# Substitutions in a nanobody against NADH dehydrogenase assembly factor 3

The surface covered by the binder consisted mainly of strands bearing leucine, tyrosine and isoleucine side chains, with exposed backbone available for hydrogen bonding. Charged loops and an acidic stretch of helix bordered it. The target was NADH dehydrogenase [ubiquinone] 1 alpha subcomplex assembly factor 3 from Rhodospirillales, and the binder was a 112-residue nanobody. Binding was never measured, and all structures and outcomes were computed predictions.

Target sequence: MSLDISPEIPVGRQIIQRYGECRFVISELLYKCPVVVFSNKTNIWDVTLLPNDESILGLIPIILDEGHVDLLLLGCGEVISPLTENIRSEFKKKNIIVENMDTGAACRTFNVLIAEDRRVAAALIPVN

Starting design: EVQLVESGGGLVQAGGSLRLSCVASGISFMNHQMAWYRQPPGNERDWVATIKKGKTYYADSVKGRFTVSRDNAKNTLYLQMNSLEPEDTATYYCWDNEYQIWGQGTLVTVSS

The predicted pose of the binder on its target:
């Protein structure tokens, strides 16, 4: 009798390996565009490098389609930009906490939280 | 069993054209985010093009020359490559983002 056999998890966790020069390397794959990173996949995020409120609110259905997360890290470029309370309220209606930060901070925080098995996604704007 | 198989690679002169195919078996990839990547000799795998829900995205180096498309009836992803340059020489790989799987790759060699 074996008690230490665990089923193999079919898809490994996404890990953000590099950022900068307007690109990301995420789980060995190169992205040269905005992305939304989930625990099990990374999707193209179809926005400009300066997303407006509508584009940010558009993340809600994207996140809900992939399964619920408790926390969205919003890496909004080279410098932090404030989020309005209206945006935060719309995410909160879906039980999603939004934390905006620069893209580098979002990348590093995502990796830490994923390693802790947290239900987190990261929406990232590439930086230089 | 889910597999992606690329084909259509070969030797072509600069300025020429090729069409690569990626056939999926064991699944339908309709509505999946699918992509083409390429690995030049001695270099890392580099992004080429992505298709998601009818929208297409391209690396700057291939915009206007390459076109990604899919045929859901044939369960096949295509990459039409025009105006090929020697710098396009690489092994081209198909990627299904939903299943997180690669094809085997097909070699494209562009001679000057």
């Amino acid at each position: 009798m074996s008690l230490d056999i665990s089923p193999e998890i079919p898809v490994g966790r996404q890990i953000i390996q590099r950022y900068g020069e307007c690109r990301f390397v995420i789980s060995e794959l190169l992205y040269k565009c905005p992305v939304v990173v989930f625990s099990n996949k990374t999707n193209i995020w179809d926005v400009t490098l300066l997303p407006n409120d509508e584009s940010i609110l558009g993340l809600i259905p994207i996140i809900l389609d992939e399964g619920h997360v408790d926390l969205l890290l919003l890496g909004c470029g080279e410098v932090i930009s404030p989020l309005t309370e209206n945006i935060r309220s719309e995410f909160k209606k879906k039980n999603i906490i939004v934390e905006n930060m620069d893209t580098g901070a979002a990348c590093r925080t995502f990796n830490v939280l994923i390693a802790e098995d947290r239900r987190v996604a990261a929406a990232l704007i590439p930086v230089n | 069993e889910v597999q992606l198989v690329e084909s259509g690679g070969g030797l072509v002169q600069a300025g020429g054209s090729l069409r690569l195919s990626c056939v999926a078996s064991g699944i339908s990839f309709m509505n999946h985010q699918m992509a083409w990547y390429r690995q030049p000799p001695g270099n890392e795998r580099d992004w080429v093009a992505t298709i998601k829900k009818g929208k297409t995205y391209y690396a700057d180096s291939v915009k206007g020359r390459f076109t990604v498309s899919r045929d859901n009836a044939k369960n096949t992803l295509y990459l039409q490559m025009n105006s090929l340059e020697p710098e396009d020489t690489a092994t081209y790989y198909c990627w299904d983002n939903e299943y997180q799987i690669w094809g085997q790759g097909t070699l494209v060699t562009v001679s000057s």

Residues were numbered sequentially along each chain, not by an antibody scheme. At the start, binder framework residues Y37, D46, W47 and W102 covered target L29, L30 and K32, while the binder's CDR loops mainly met target K41 through I44 and D46. Each mutant was compared with the working design, the best binder up to that point.

## K to A at position 52 and N to R at position 97

When these substitutions were modeled, the complex was destabilized. Binder K52 in CDR2 had only grazed target N43 and I44, whereas N97 in CDR3 had hydrogen-bonded to target N43 and the T42 backbone. The mutant could not be placed reliably. Loss of those bonds was a plausible cause, but neither substitution was isolated.

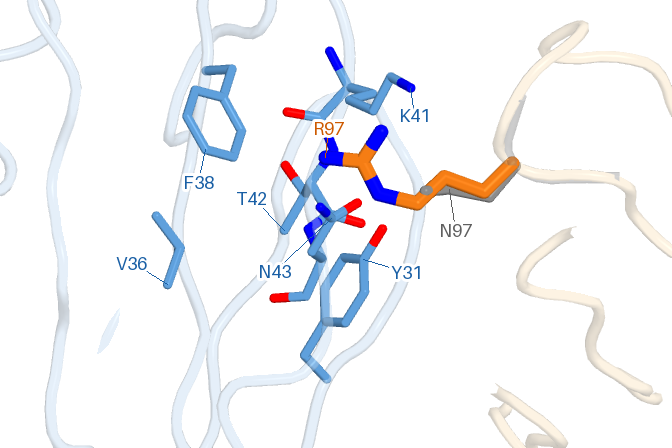
N to R at position 97, overlaid on the earlier pose near target K41, T42 and N43, with the old side chain gray, the new one orange and target residues blue. These views use one predicted model apiece and draw its polar contacts as dashes; a bond that most other predictions lack is treated as absent in the text.

## Q to R at position 100

This substitution weakened predicted affinity. Binder Q100 in CDR3 had rested against target K41, and the arginine mutant had no dependable binding orientation. A positive charge beside that lysine may have been unfavorable.

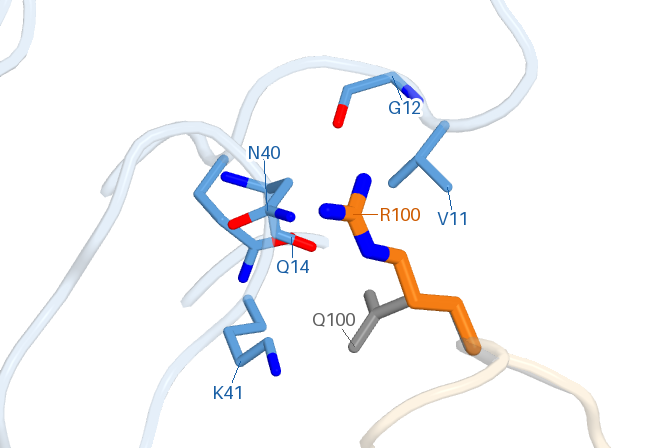
Q to R at position 100, overlaid on the earlier pose near target Q14, N40 and K41.

## T to I at position 50 and N to R at position 97

With this pair, the binder was predicted to hold the target more loosely. Binder T50 in CDR2 had lain at the edge of target I44, and the hydrogen-bonding N97 was again replaced. No trustworthy complex emerged, and the two effects could not be separated.

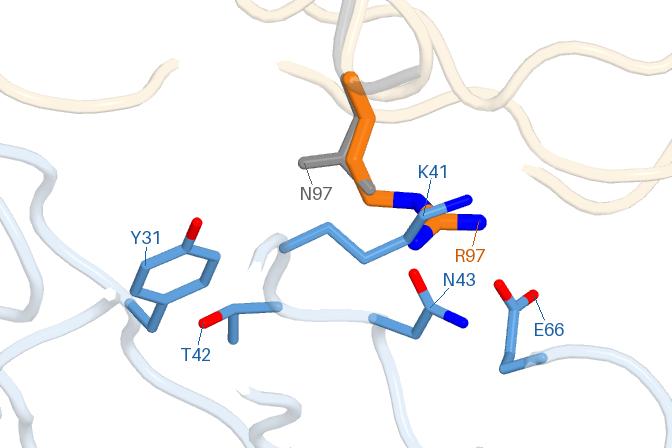
N to R at position 97, overlaid on the earlier pose near target Y31, T42 and N43.

## T to Y at position 50 and Q to E at position 100

Computed binding strength for this mutant was lower than for the working design. Glutamate might in principle have paired with target K41, while tyrosine added a large ring near target I44. The mutant's placement was too uncertain to show what either did.

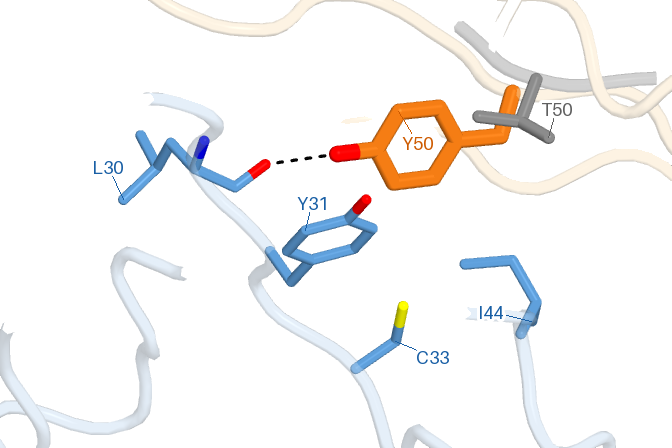
T to Y at position 50, with target L30, Y31, C33 and I44.

## Q to L at position 100

When leucine was introduced here, predicted binding declined. It replaced a polar amide beside target K41 with a hydrocarbon, and the binder's position became uncertain. Because leucine is neutral, charge repulsion alone could not account for this position's sensitivity.

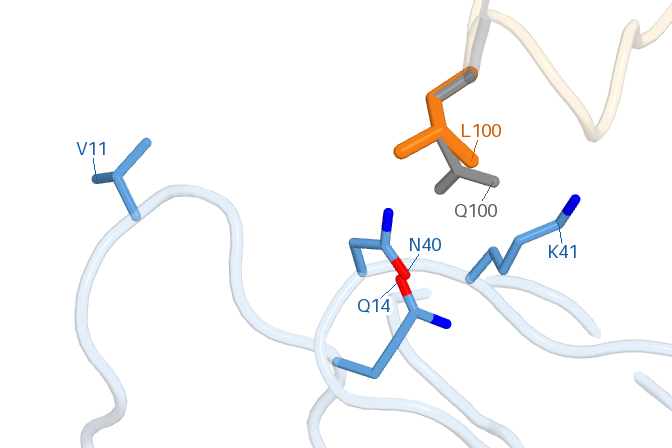
Q to L at position 100, with target Q14, N40 and K41.

## N to Q at position 97

With glutamine here, the mutant was expected to rank below the working design, which remained the starting sequence. The amide was retained but extended by one methylene, and no reliable arrangement was found. The hydrogen bonds to target T42 and N43 probably depended on asparagine's shorter reach.

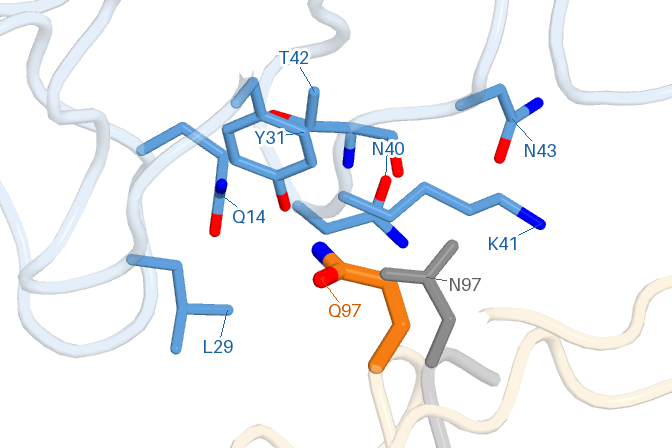
N to Q at position 97, with target Y31, K41, T42 and N43.

## W to M at position 95

When this substitution was modeled, the complex was greatly stabilized, and the mutant became the working design. Binder W95 in CDR3 had lain against target L29, whereas M95 made no persistent target contact.

The gains appeared elsewhere. Binder Y37 now packed against and hydrogen-bonded to target Y31, and binder R45 met target L29. Binder Q33 lost its packing with target N43 and its hydrogen bonds to the T42 and I44 backbone. Replacing the rigid indole with a slimmer, flexible chain may have let the framework settle more closely onto the hydrophobic strands.

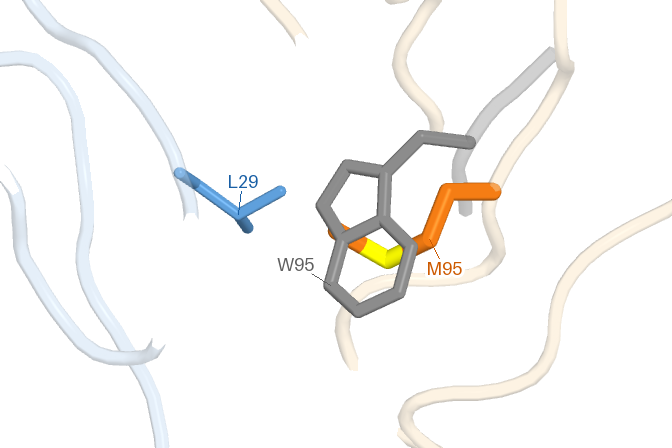
W to M at position 95, with target L29.

## K to T at position 52

This substitution sharply weakened predicted affinity. In the working design that carried M95, binder K52 formed salt bridges with target D65 and E66. The threonine mutant could not be positioned with confidence, probably because a short, neutral side chain could not engage the acidic helix.

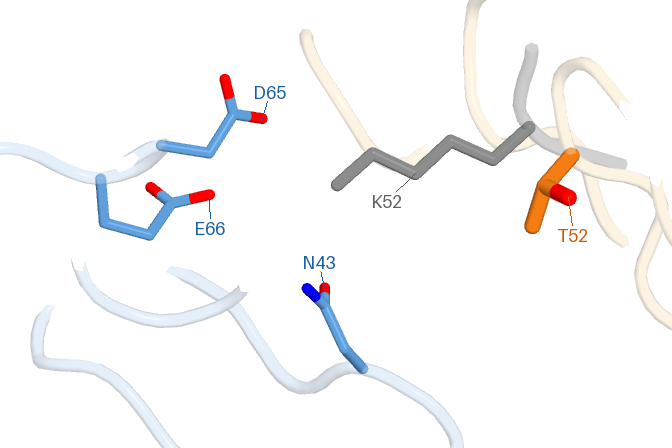
K to T at position 52, with target N43, D65 and E66.

## T to I at position 50

With isoleucine alone here, the binder was predicted to bind far more loosely. Binder T50 had only brushed target I44, and the mutant gave no reliable complex, so the contacts did not explain the size of the loss. Threonine's small size or its hydroxyl may have mattered.

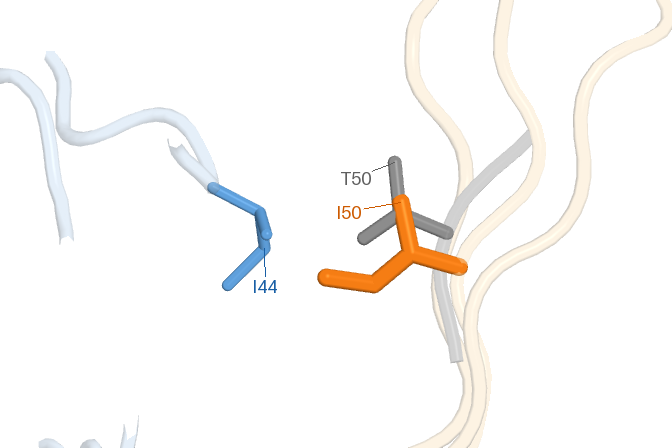
T to I at position 50, with target I44.

## K to R at position 55 and Q to R at position 100

Modeled binding strength for this mutant fell far below that of the working design. Binder K55 had no lasting contact, while R55 formed a salt bridge with target D65. Binder Q100 had lightly touched target Q14, N40 and K41, and R100 instead skimmed G12, Q14 and N40. The binder shifted, and its N97 lost the hydrogen bond to target N43. That rearrangement may have outweighed the new salt bridge, though it could not be assigned to either substitution.

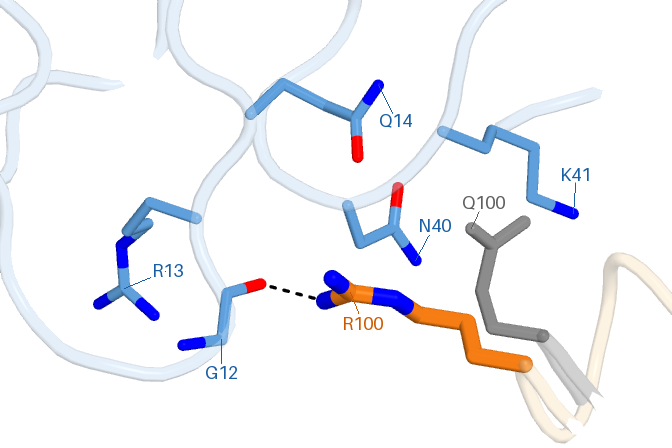
Q to R at position 100, with target G12, Q14, N40 and K41.

## N to E at position 97 and E to Q at position 98

When both were introduced, predicted binding declined steeply. Binder E97 only grazed target T42, without asparagine's hydrogen bonds, and Q98 lacked the salt bridge that E98 had made with target K41. Binder Y37 also lost its packing against target Y31. Removing the charge of binder E98 from beside target E66 evidently did not compensate.

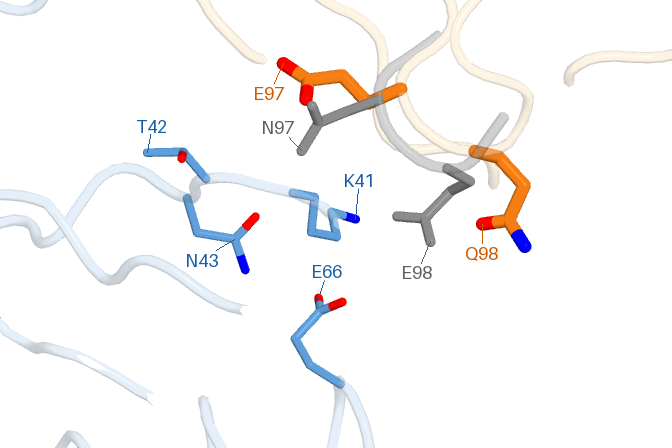
N to E at position 97 and E to Q at position 98, with target K41, T42, N43 and E66.

## Y to R at position 99

With arginine here, the mutant ranked above the working design in predicted binding and replaced it. Neither side chain at this CDR3 position kept a steady hold on the target, so contacts did not explain the gain. An effect on loop shape or overall charge was possible.

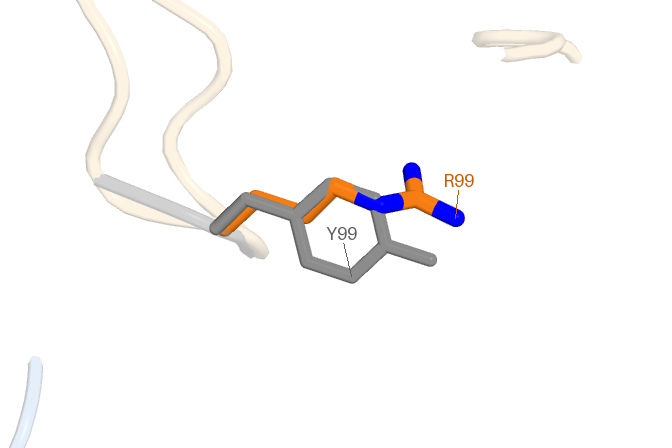
Y to R at position 99, with no target residue near enough to be drawn.

## R to Y at position 99 and Q to R at position 100

When this pair was modeled, the complex was strongly destabilized. Binder position 99 still had no steady partner. Binder R100 traded glutamine's packing against target K41 for hydrogen bonds to target Q14 and the N40 backbone, and binder K53 gained a salt bridge with target D65. These added bonds did not explain the decline. Both substitutions may have contributed, since one reversed a gain and the other had been unfavorable alone.

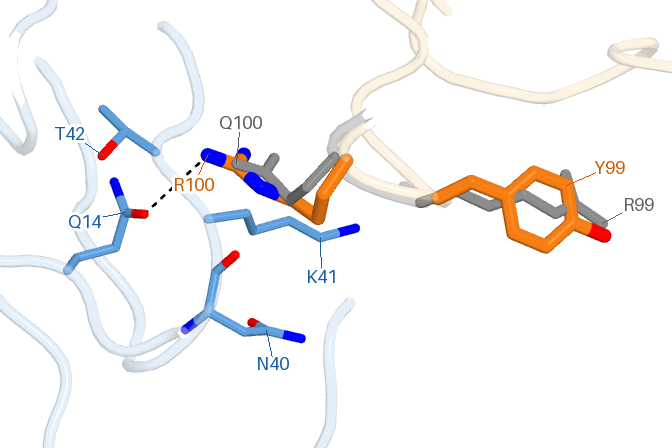
R to Y at position 99 and Q to R at position 100, with target Q14, N40 and K41.

## Q to S at position 33 and K to R at position 52

These substitutions improved predicted affinity, and both entered the working design. Binder Q33 in CDR1 had retained only marginal contact with target T42 and N43, and S33 had none that persisted. Binder K52 had at this stage bridged only target D65, whereas R52 engaged both D65 and E66, and binder K53 also paired with D65. Arginine's broad guanidinium group plausibly suited the adjacent carboxylates, but neither substitution was tested alone.

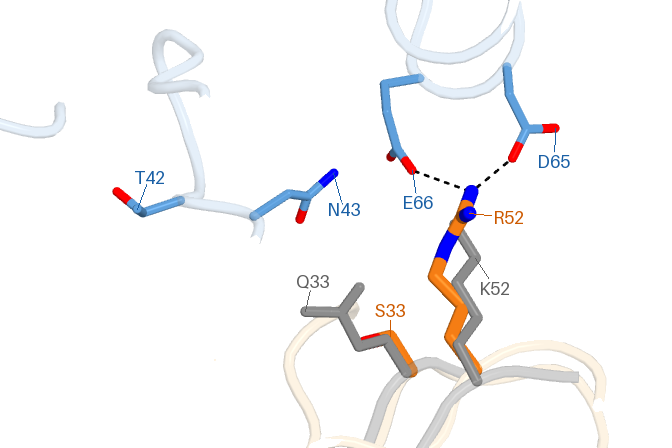
Q to S at position 33 and K to R at position 52, with target T42, N43, D65 and E66.

## N to Y at position 97

The tyrosine mutant was predicted to bind much more loosely, and its placement was unresolved. The aromatic ring was probably too large for the site where asparagine had hydrogen-bonded to target T42 and N43.

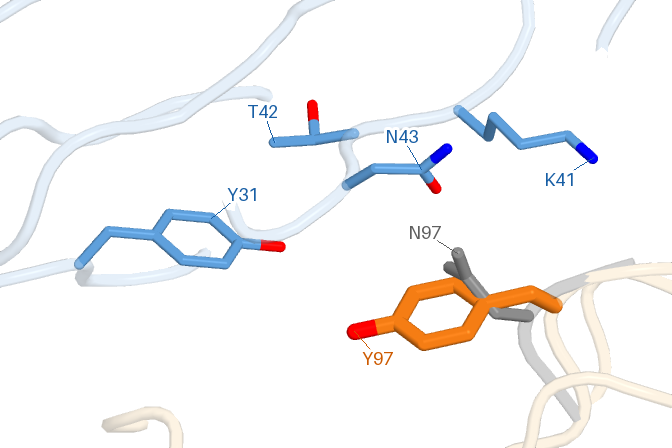
N to Y at position 97, overlaid on the earlier pose near target Y31, K41, T42 and N43.

## K to R at position 53

Predicted binding strength for this mutant was about level with the working design, and lysine was kept. Both side chains formed a salt bridge with target D65, suggesting that either positive group served at this CDR2 position.

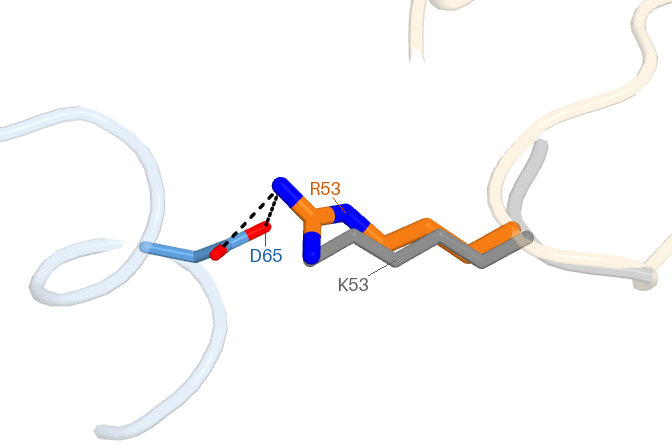
K to R at position 53, with target D65.

## E to H at position 98

When histidine was introduced here, computed binding declined markedly, and no dependable complex was obtained. Binder E98 had paired with target K41 while lying near the like-charged target E66. As the earlier glutamine-containing mutant also suggested, the salt bridge appeared to be worth more than the repulsion cost.

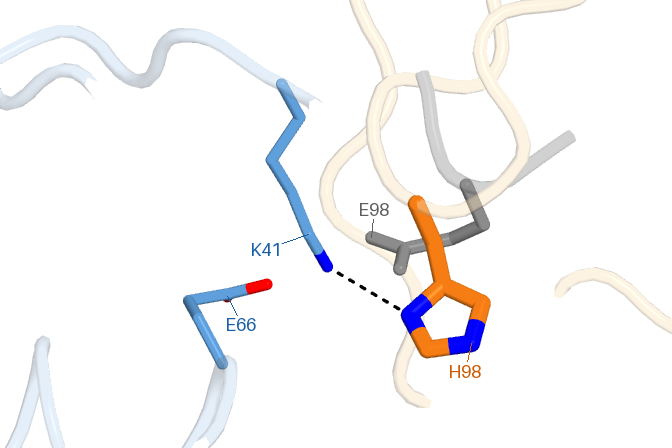
E to H at position 98, with target K41 and E66.

## The final design and the target's preferences

The best design carried Q to S at position 33, K to R at position 52, W to M at position 95 and Y to R at position 99. It was predicted to bind far better than the start, and its interface was modeled with confidence.

Final design: EVQLVESGGGLVQAGGSLRLSCVASGISFMNHSMAWYRQPPGNERDWVATIRKGKTYYADSVKGRFTVSRDNAKNTLYLQMNSLEPEDTATYYCMDNERQIWGQGTLVTVSS

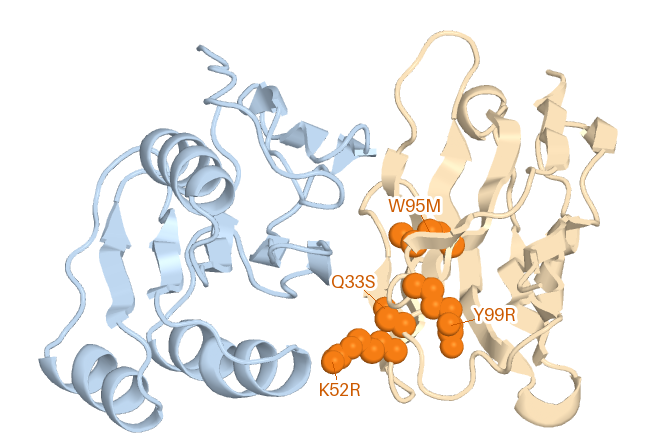
The whole final complex, with the target pale blue, the binder pale orange and side chains that differ from the start as orange spheres.

The predictions favored a binder that covered the target's hydrophobic strands with its framework. Binder Y37, R45 and W102 met target L29, binder Y37 and W47 met target Y31, and binder W47 and the CDR2 residue Y57 met target I44. Binder R45 and W47 also made backbone hydrogen bonds with target L30, while binder E44 and D46 paired with target R18 and K32, respectively. These positions were never varied, so their importance was inferred from contacts alone.

In the binder's loops, the predictions favored positive side chains at 52 and 53 facing the target's acidic helix, asparagine at 97 for target T42 and N43, and glutamate at 98 for target K41. Methionine at 95 and arginine at 99 were preferred despite lacking steady target contact, and serine was accommodated at 33.

The predictions went against mutants with larger residues at 50 or 97, neutral residues at 52, or any tested replacement of E98 or Q100, although several of these changes were seen only in pairs. An added salt bridge or hydrogen bond did not by itself signal better predicted binding.